Nanobody mutations against matrix metalloproteinase-19, worked step by step

The target is matrix metalloproteinase-19 from Schizaphis graminum, possibly a single domain of it: MDYGFPHFVNKVDAVMIHGIPQITYLFSGEYFWVYDDQHKLLLQRHRSIKEHFKGVKTPIDDVLTWKSGDTYFFTGNQYWKFNHKHNTTENGYPKNAAEFLLGCNP
The binder is a nanobody, numbered like the target sequentially along the chain shown, and it starts as: QVQLVESGGGLVQPGGSLRLSCAASGFTLRYYDVNWYRQVPGQGLEWVTSITDKGVTEYADSVKGRFTVSRDNPKSTVSLQMNSLKPEDTGVYYCMAINVSGILTIHWGQGTQVTVSS

Co-folded model of the target and the binder:
Amino acid sequence: MDYGFPHFVNKVDAVMIHGIPQITYLFSGEYFWVYDDQHKLLLQRHRSIKEHFKGVKTPIDDVLTWKSGDTYFFTGNQYWKFNHKHNTTENGYPKNAAEFLLGCNP
Amino acid sequence: QVQLVESGGGLVQPGGSLRLSCAASGFTLRYYDVNWYRQVPGQGLEWVTSITDKGVTEYADSVKGRFTVSRDNPKSTVSLQMNSLKPEDTGVYYCMAINVSGILTIHWGQGTQVTVSS
């Protein structure tokens, strides 16, 4: 199904839905796009993950919005908590991805 | 007060030209990418062109070679020069400014009417 991707983008690595109103971020390789799914409208053509999601390691394997509203990026066996206000990963990261599951069981 | 305002629309004959302006007040446009969209009667919004904060441009195939987008950061404006206009270019043209650094910020203009008819 075509979500308005540029023709050269053949794979979406991860999706983040964030903000009020909710906006879709699509991650692929070293780049991301910002998309308004309600109006089927691309709001931001590709931009560098490295420049706008500082500290996140690419290619991203997954993005999780936790019940607390916190955002976590996963790449390989590591994960990062992301600070949207400062546009950077938080200190003390990366951590081993297994710790994320076990963090609910200290 | 934060505003993004389009101007320069109007009625023009096929083959004519118009220059649209998108002016920001209450915020610094230089940190924003600016998109132009148009709403053609009977259709949703269609992307027309983009210009990044660094001045990199991109155009929809339907306007490539006829439209030119430019920015003037000291004046906090983006301009859309539309040449060789066709009836199918008729619509309401919206500019939108977006900044994805830090907290996502989006500003929409209210639109300006472009009518291309004989």
Every structure here, and every verdict on binding, comes from a computed prediction of the interface and not from a measurement, so whether any of these designs really binds is unknown.

1. Does T52I, written T52->I, strengthen or weaken the predicted complex with the target? It does neither, so the starting design stays the template. Position 52 is in CDR2, where the template's T52 only grazes the target's R47. I52 does the same. With so little contact before or after, a flat prediction is unsurprising.

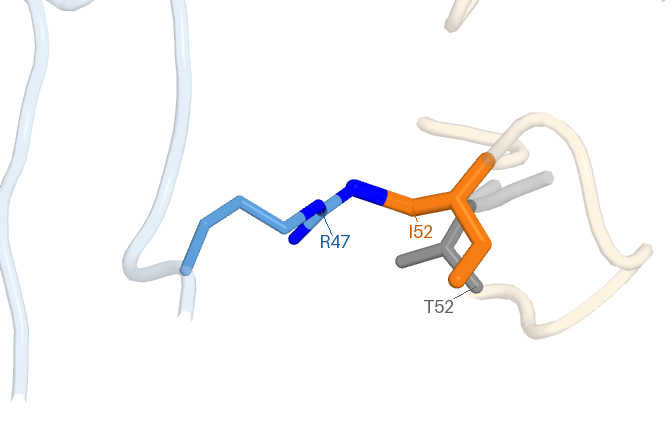
Close-up of T52->I near the target's R47, with the old side chain in gray, the new one in orange and the target in blue. The close-ups each come from a single predicted structure, whose polar contacts are dashed; the text goes by what most predictions agree on, which may be fewer bonds.

2. Tell me whether the S101->D + I103->E + L104->Y variant gains or loses predicted affinity for the target. It gains affinity, and it becomes the new template. All three positions are in CDR3. D101 keeps the hydrogen bond S101 made to the target's H52 and adds packing against N87. I103 had only light contact with H84 and K85, and E103 has no steady contact. L104 packed on I23 alone, while Y104 packs on G19, P21 and I23, and its side chain hydrogen-bonds to the backbone of P21. Tyrosine is larger than leucine and has a polar hydroxyl, which may help, but the three mutations came together and none can be credited alone.

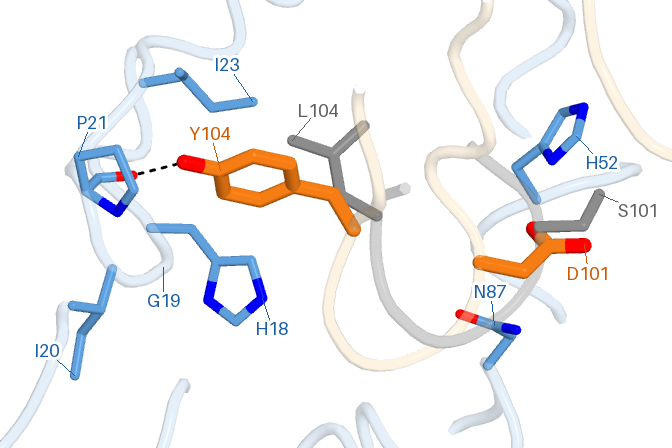
Close-up of S101->D and L104->Y, with the target's H18, G19, I20, P21, I23, H52 and N87.

3. Would D33->R + D101->H + Y104->A be a step backward for this binder? Yes, predicted binding worsens by a large margin, and the template is kept. In the template, D33 in CDR1 hydrogen-bonds to the target's Q44 and forms a salt bridge with R47, D101 bonds to H52, and Y104 holds G19, P21 and I23. The model finds no reliable placement for the variant, so its new contacts cannot be read. One likely factor is charge: R33 would put a positive group where a negative one had faced the positive R47. The separate shares of the three mutations remain unknown.

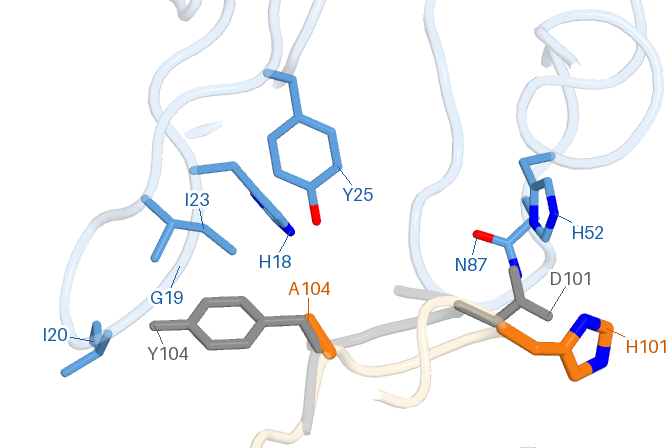
Close-up of D101->H and Y104->A, the variant laid onto the earlier design's pose, with the target's H18, G19, I20, I23, Y25, H52 and N87.

4. Up, down, or flat: predicted binding after Y104->M? Down, so the template stands. This CDR3 mutation is tested alone. Y104 packs on the target's G19, P21 and I23 and hydrogen-bonds to the backbone of P21. M104 keeps I23 and picks up Y25, but loses the rest, and the salt bridge from the binder's D53 to R47 disappears too. A plausible reason is that methionine's greasy side chain cannot replace tyrosine's hydrogen bond.

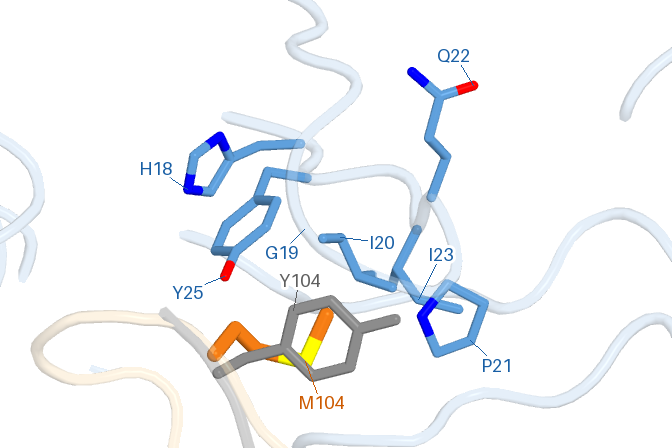
Close-up of Y104->M, with the target's H18, G19, I20, P21, Q22, I23 and Y25.

5. True or false: Y104->R strengthens predicted binding to the target. False; binding is essentially unchanged, and the template stays. R104 gives up the bond to P21's backbone but packs on the target's I23, Y25 and Q44 and hydrogen-bonds to Q44. Nearby, E103 gains a hydrogen bond to H18 and N99 gains a backbone one to Q44, while V100 loses its packing on Y25, F32 and Q44. It seems that a long side chain able to hydrogen-bond can make up for the lost tyrosine, though by a different set of contacts.

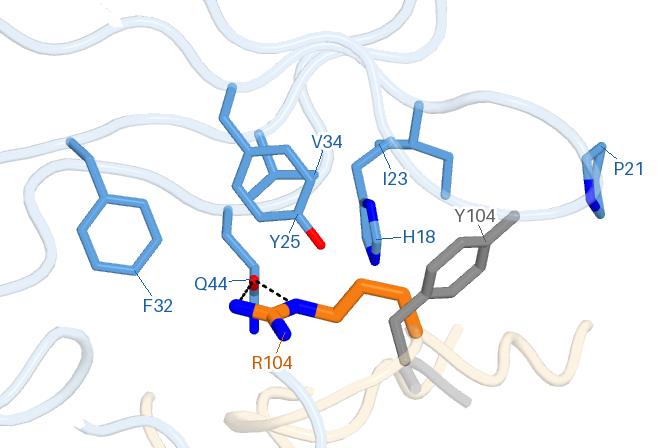
Close-up of Y104->R, with the target's H18, P21, I23, Y25, F32, V34 and Q44.

6. Does S50->T + E58->D + I98->Y strengthen or weaken the predicted complex with the target? It weakens it greatly, and the template is unchanged. In CDR2, S50 only brushes the target's R45, whereas E58 forms a salt bridge with R45 and a hydrogen bond to H46. T50 and D58 have no steady contact. In CDR3, I98 packs on L43 and Q44, and Y98 packs on V34, L43 and R47 instead. The whole binder shifts, and hydrogen bonds from D33 and N35 and the D53 salt bridge are lost. Aspartate is shorter than glutamate, which may leave R45 out of reach, but the mutations cannot be separated here.

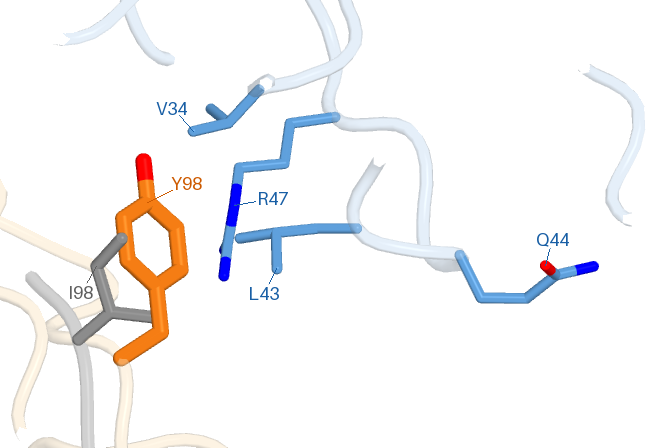
Close-up of I98->Y, with the target's V34, L43, Q44 and R47.

7. Tell me whether the G102->E variant gains or loses predicted affinity for the target. It loses a great deal, so the template carries on. G102, in CDR3, uses its backbone to hydrogen-bond with the target's H84 and N87. E102 keeps no steady contact. D101 swaps its packing on N87 for a backbone hydrogen bond there, and V100 no longer packs on Y25 or F32. The likely reason is that glutamate brings a bulky, charged side chain to a spot where glycine has none.

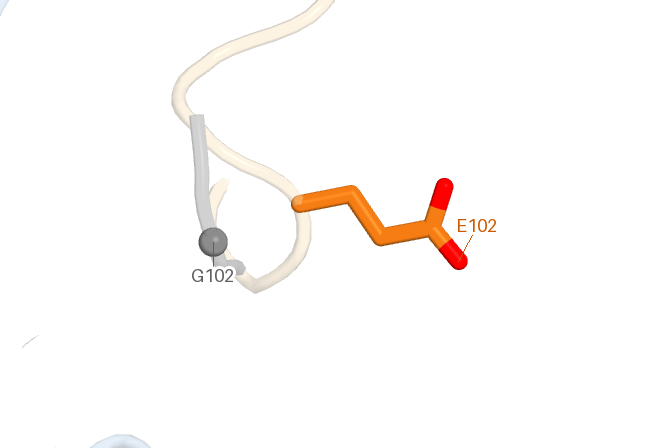
Close-up of G102->E, the old binder laid onto the new pose, with no target residue close enough to be drawn.

8. Would S50->D + I98->V + I106->V be a step backward for this binder? Yes, predicted binding falls sharply, and the template is retained. D50 does gain a salt bridge with the target's R45, opposite charges meeting as one would expect. Yet V98 packs on L43 alone, without Q44, and V106 moves from light contact with L43 to light contact with D36. The pose shifts, and hydrogen bonds made by D33, N35 and Y37 to Q44, L43 and L42 vanish. One new salt bridge apparently does not repay those losses, whichever mutation caused them.

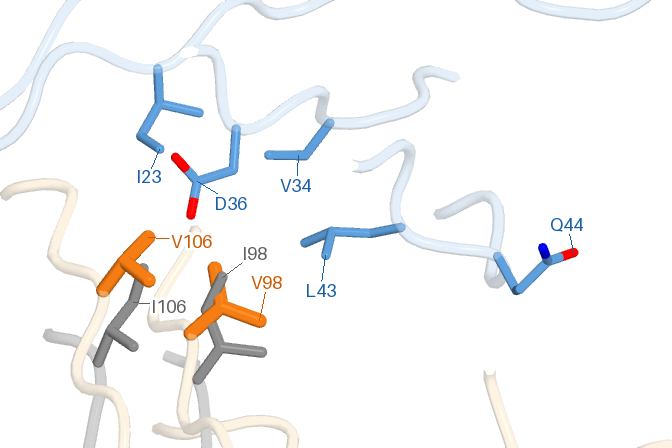
Close-up of I98->V and I106->V, with the target's I23, V34, D36, L43 and Q44.

9. Up, down, or flat: predicted binding after G102->S + Y104->F + I106->F? Far down, and the template holds. G102 and Y104 supply backbone and side-chain hydrogen bonds to the target's H84, N87 and P21, while I106 only skims L43. The model cannot place this variant with confidence, so its contacts explain nothing directly. Phenylalanine does lack tyrosine's hydroxyl, so F104 cannot make the side-chain bond to P21's backbone. That may contribute, but the other two mutations may matter as much.

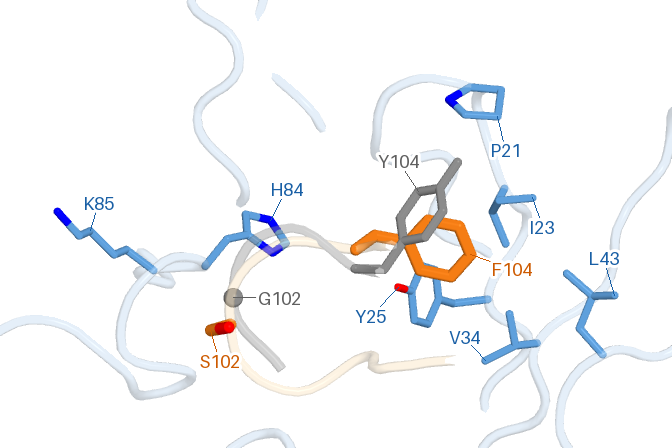
Close-up of G102->S and Y104->F, with the target's P21, I23, Y25, V34, L43, H84 and K85.

10. True or false: S50->T strengthens predicted binding to the target. False; binding is essentially unchanged, and the template remains. Both S50 and T50 touch the target's R45 only lightly, and both are small and polar, so little should change. This also helps with step 6: S50->T is harmless alone, which points suspicion there toward E58->D, I98->Y or the combination.

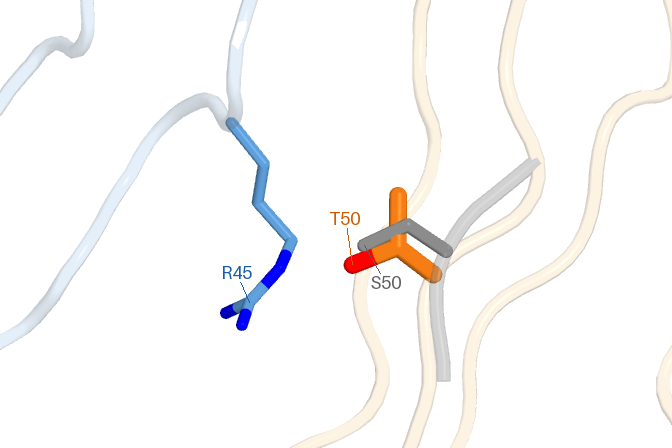
Close-up of S50->T near the target's R45.

11. Does T52->I, now made on the step 2 template, strengthen or weaken the predicted complex with the target? It strengthens it, and I52 joins the template. The contacts do not explain why: T52 packs on the target's R47, I52 touches it only lightly, and V100 loses its packing on Y25. The same mutation was flat in step 1, so its predicted value seems to depend on the surrounding sequence.

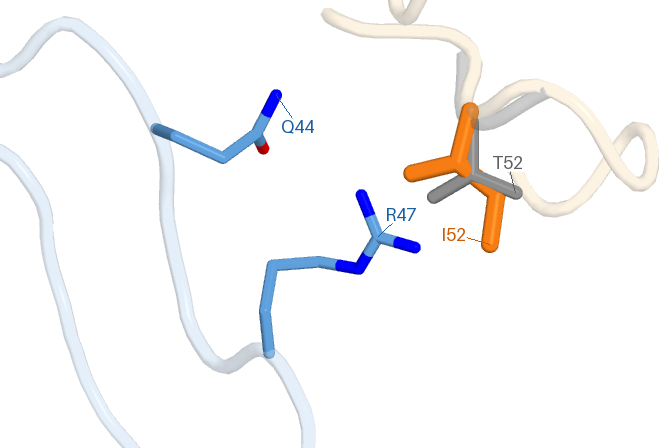
Close-up of T52->I, with the target's Q44 and R47.

12. Tell me whether the S50->L + I52->T + E103->L variant gains or loses predicted affinity for the target. It loses much of it, so the template keeps I52. L50 packs on the target's R45, T52 grazes R45 where I52 grazed R47, and L103 still has only light contact with H18 and H84. Elsewhere, N35 loses its hydrogen bond to the backbone of L43, and V100 loses its backbone bond to Y25. Greasy leucine against charged R45 is probably poor compensation. The blame cannot be divided among the three.

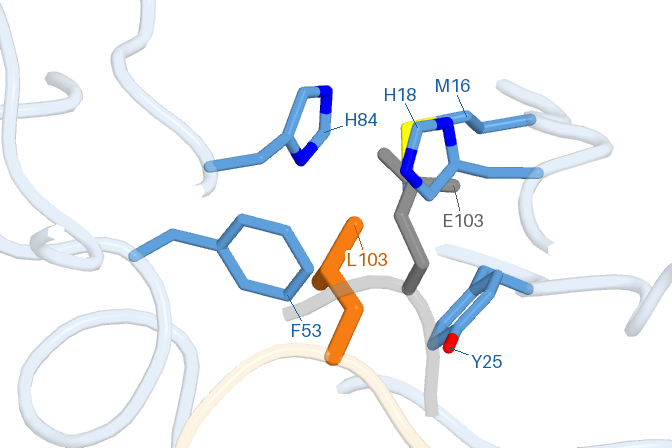
Close-up of E103->L, the old binder laid onto the new pose, with the target's M16, H18, Y25, F53 and H84.

13. Would V100->A be a step backward for this binder? No, more like standing still: predicted binding is about the same, and the template is kept. V100, in CDR3, packs on the target's F32, V34, Q44 and H52. A100 gives up all four and packs on Y25. What survives is the backbone hydrogen bond to Y25, which does not depend on the side chain, and that may be why the smaller residue is tolerated.

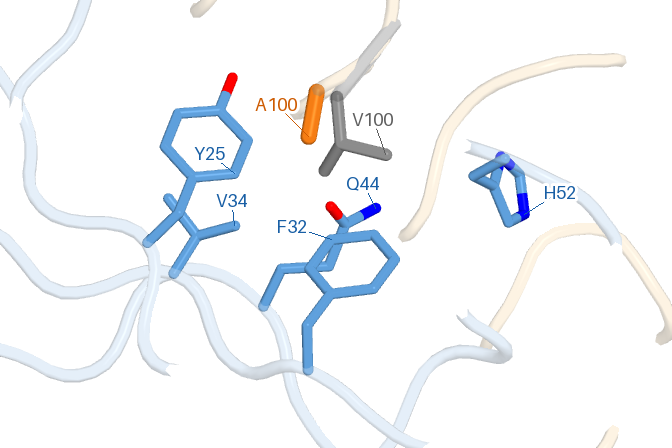
Close-up of V100->A, with the target's Y25, F32, V34, Q44 and H52.

14. Up, down, or flat: predicted binding after T28->P + Y31->I + D33->T? Up, and all three CDR1 mutations enter the template. Positions 28 and 31 have no steady contact with the target before or after. T33 keeps D33's hydrogen bond to and packing on Q44 but gives up the salt bridge with R47. Threonine is polar, so the kept bond makes sense, and the binder's D53 still pairs with R47. The contacts do not account for the gain itself, which belongs to the trio.

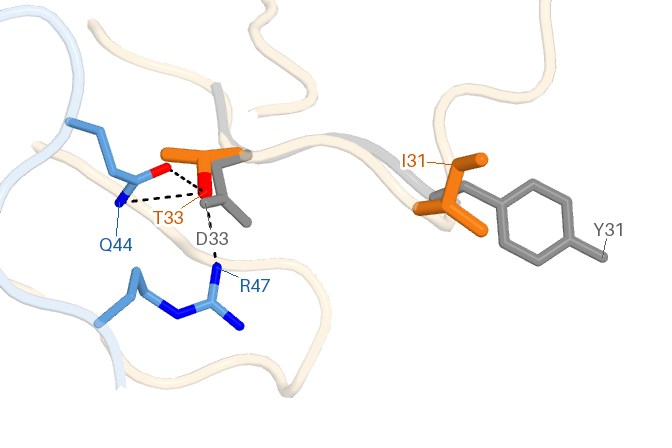
Close-up of Y31->I and D33->T, with the target's Q44 and R47.

15. True or false: Y104->I strengthens predicted binding to the target. False; binding gets weaker, and the template stays. Y104 now packs on the target's H18, G19 and I23 and still bonds to P21's backbone. I104 packs only on I20. V100 and G102 also lose backbone hydrogen bonds, to Y25 and H18, although I106 gains packing on I23. As with methionine in step 4, a greasy side chain cannot supply the polar contact, a likely part of the loss.

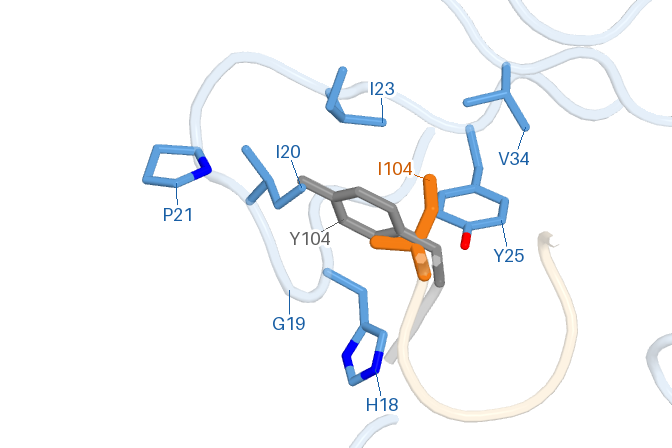
Close-up of Y104->I, with the target's H18, G19, I20, P21, I23, Y25 and V34.

16. Does I98->L + G102->F + Y104->A strengthen or weaken the predicted complex with the target? It weakens it, and the template is unchanged. L98 packs on the target's L43 and adds Q44. F102 keeps the backbone hydrogen bonds to H18 and N87 and packs on K85, H86 and N87. A104, however, has only light contacts where Y104 packed and bonded. Alanine is probably too small for that job, and the gains elsewhere do not rescue the prediction, though the mutations were not tested apart.

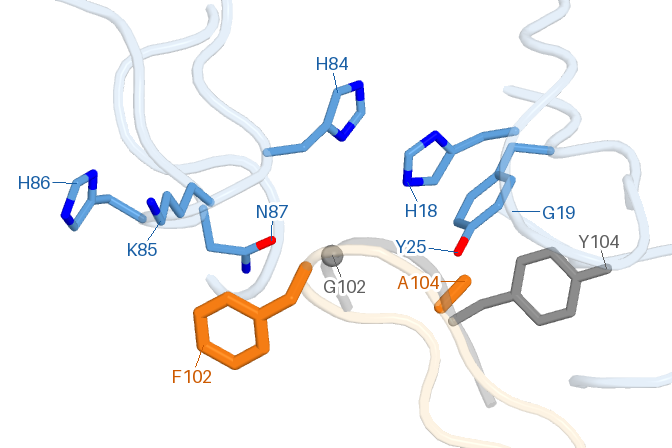
Close-up of G102->F and Y104->A, with the target's H18, G19, Y25, H84, K85, H86 and N87.

17. Tell me whether the I98->V + D101->E + Y104->L variant gains or loses predicted affinity for the target. It loses a large amount, so the template is kept. V98 barely meets the target's L43 and Q44, E101 keeps the bond to H52 but not the packing on N87, and L104 packs on I23 and V34 without the bond to P21. V100 and G102 also lose backbone bonds to Y25 and H18. Valine is smaller than isoleucine and leucine lacks a polar group, so both may contribute.

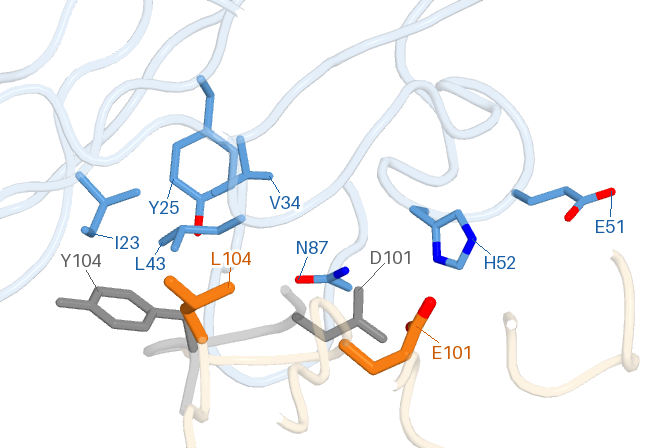
Close-up of D101->E and Y104->L, with the target's I23, Y25, V34, L43, E51, H52 and N87.

18. Would I98->S be a step backward for this binder? Yes, predicted binding drops steeply, and the template survives. I98 packs on the target's L43. S98 loses that packing and instead hydrogen-bonds to Q44 through both backbone and side chain. V100 and G102 again lose their backbone bonds to Y25 and H18. Small, polar serine is probably a poor partner for greasy L43, and the new bonds do not compensate.

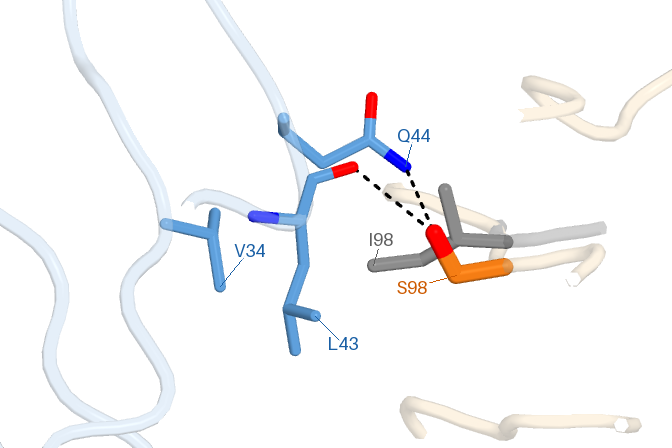
Close-up of I98->S, with the target's V34, L43 and Q44.

The best design overall is therefore the template from step 14, predicted to bind far better than the start. It carries T28->P, Y31->I, D33->T, T52->I, S101->D, I103->E and L104->Y: QVQLVESGGGLVQPGGSLRLSCAASGFPLRIYTVNWYRQVPGQGLEWVTSIIDKGVTEYADSVKGRFTVSRDNPKSTVSLQMNSLKPEDTGVYYCMAINVDGEYTIHWGQGTQVTVSS

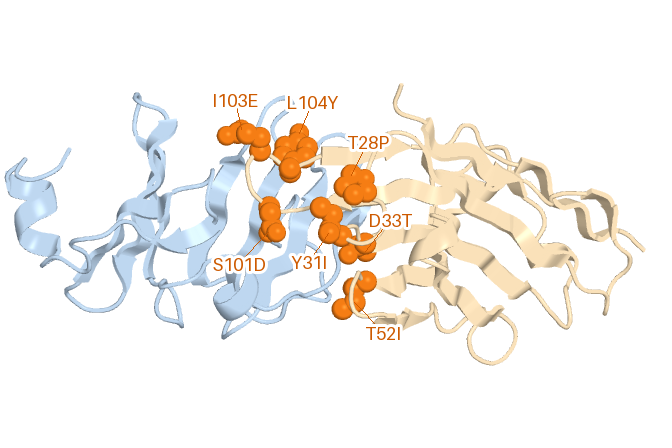
The whole final complex, with the target in pale blue, the binder in pale orange and the side chains that differ from the start as orange spheres.

What, then, do the predictions favor against this target? At 104, a large side chain that can also hydrogen-bond: tyrosine reaches H18, G19, I23 and the backbone of P21, arginine alone holds level, and methionine and isoleucine alone are worse. Phenylalanine, alanine and leucine appear only in losing combinations. At 98, keep greasy isoleucine against L43 and avoid serine; tyrosine, valine and leucine also sit only in losing groups, so their own effects are uncertain. At 102, keep glycine, whose backbone bonds to H18 and N87, and avoid glutamate above all. At 101, aspartate suits H52 and N87, though its separate worth is untested. Position 100 is forgiving, since alanine matches valine.

The target's R45 and R47 call for negative partners, here E58 and D53, and its E51 pairs with the positive K54. An added acid at 50 came with a large loss, so more charge is not automatically better, while serine and threonine serve equally there. At 33, polar threonine can hold Q44, and at 52 isoleucine helps only in the later background. N35 and Y37 should probably be left to bond with the backbones of L43 and L42, and L45, M96 and W108 to cover L41 and L43, although none of these five was varied.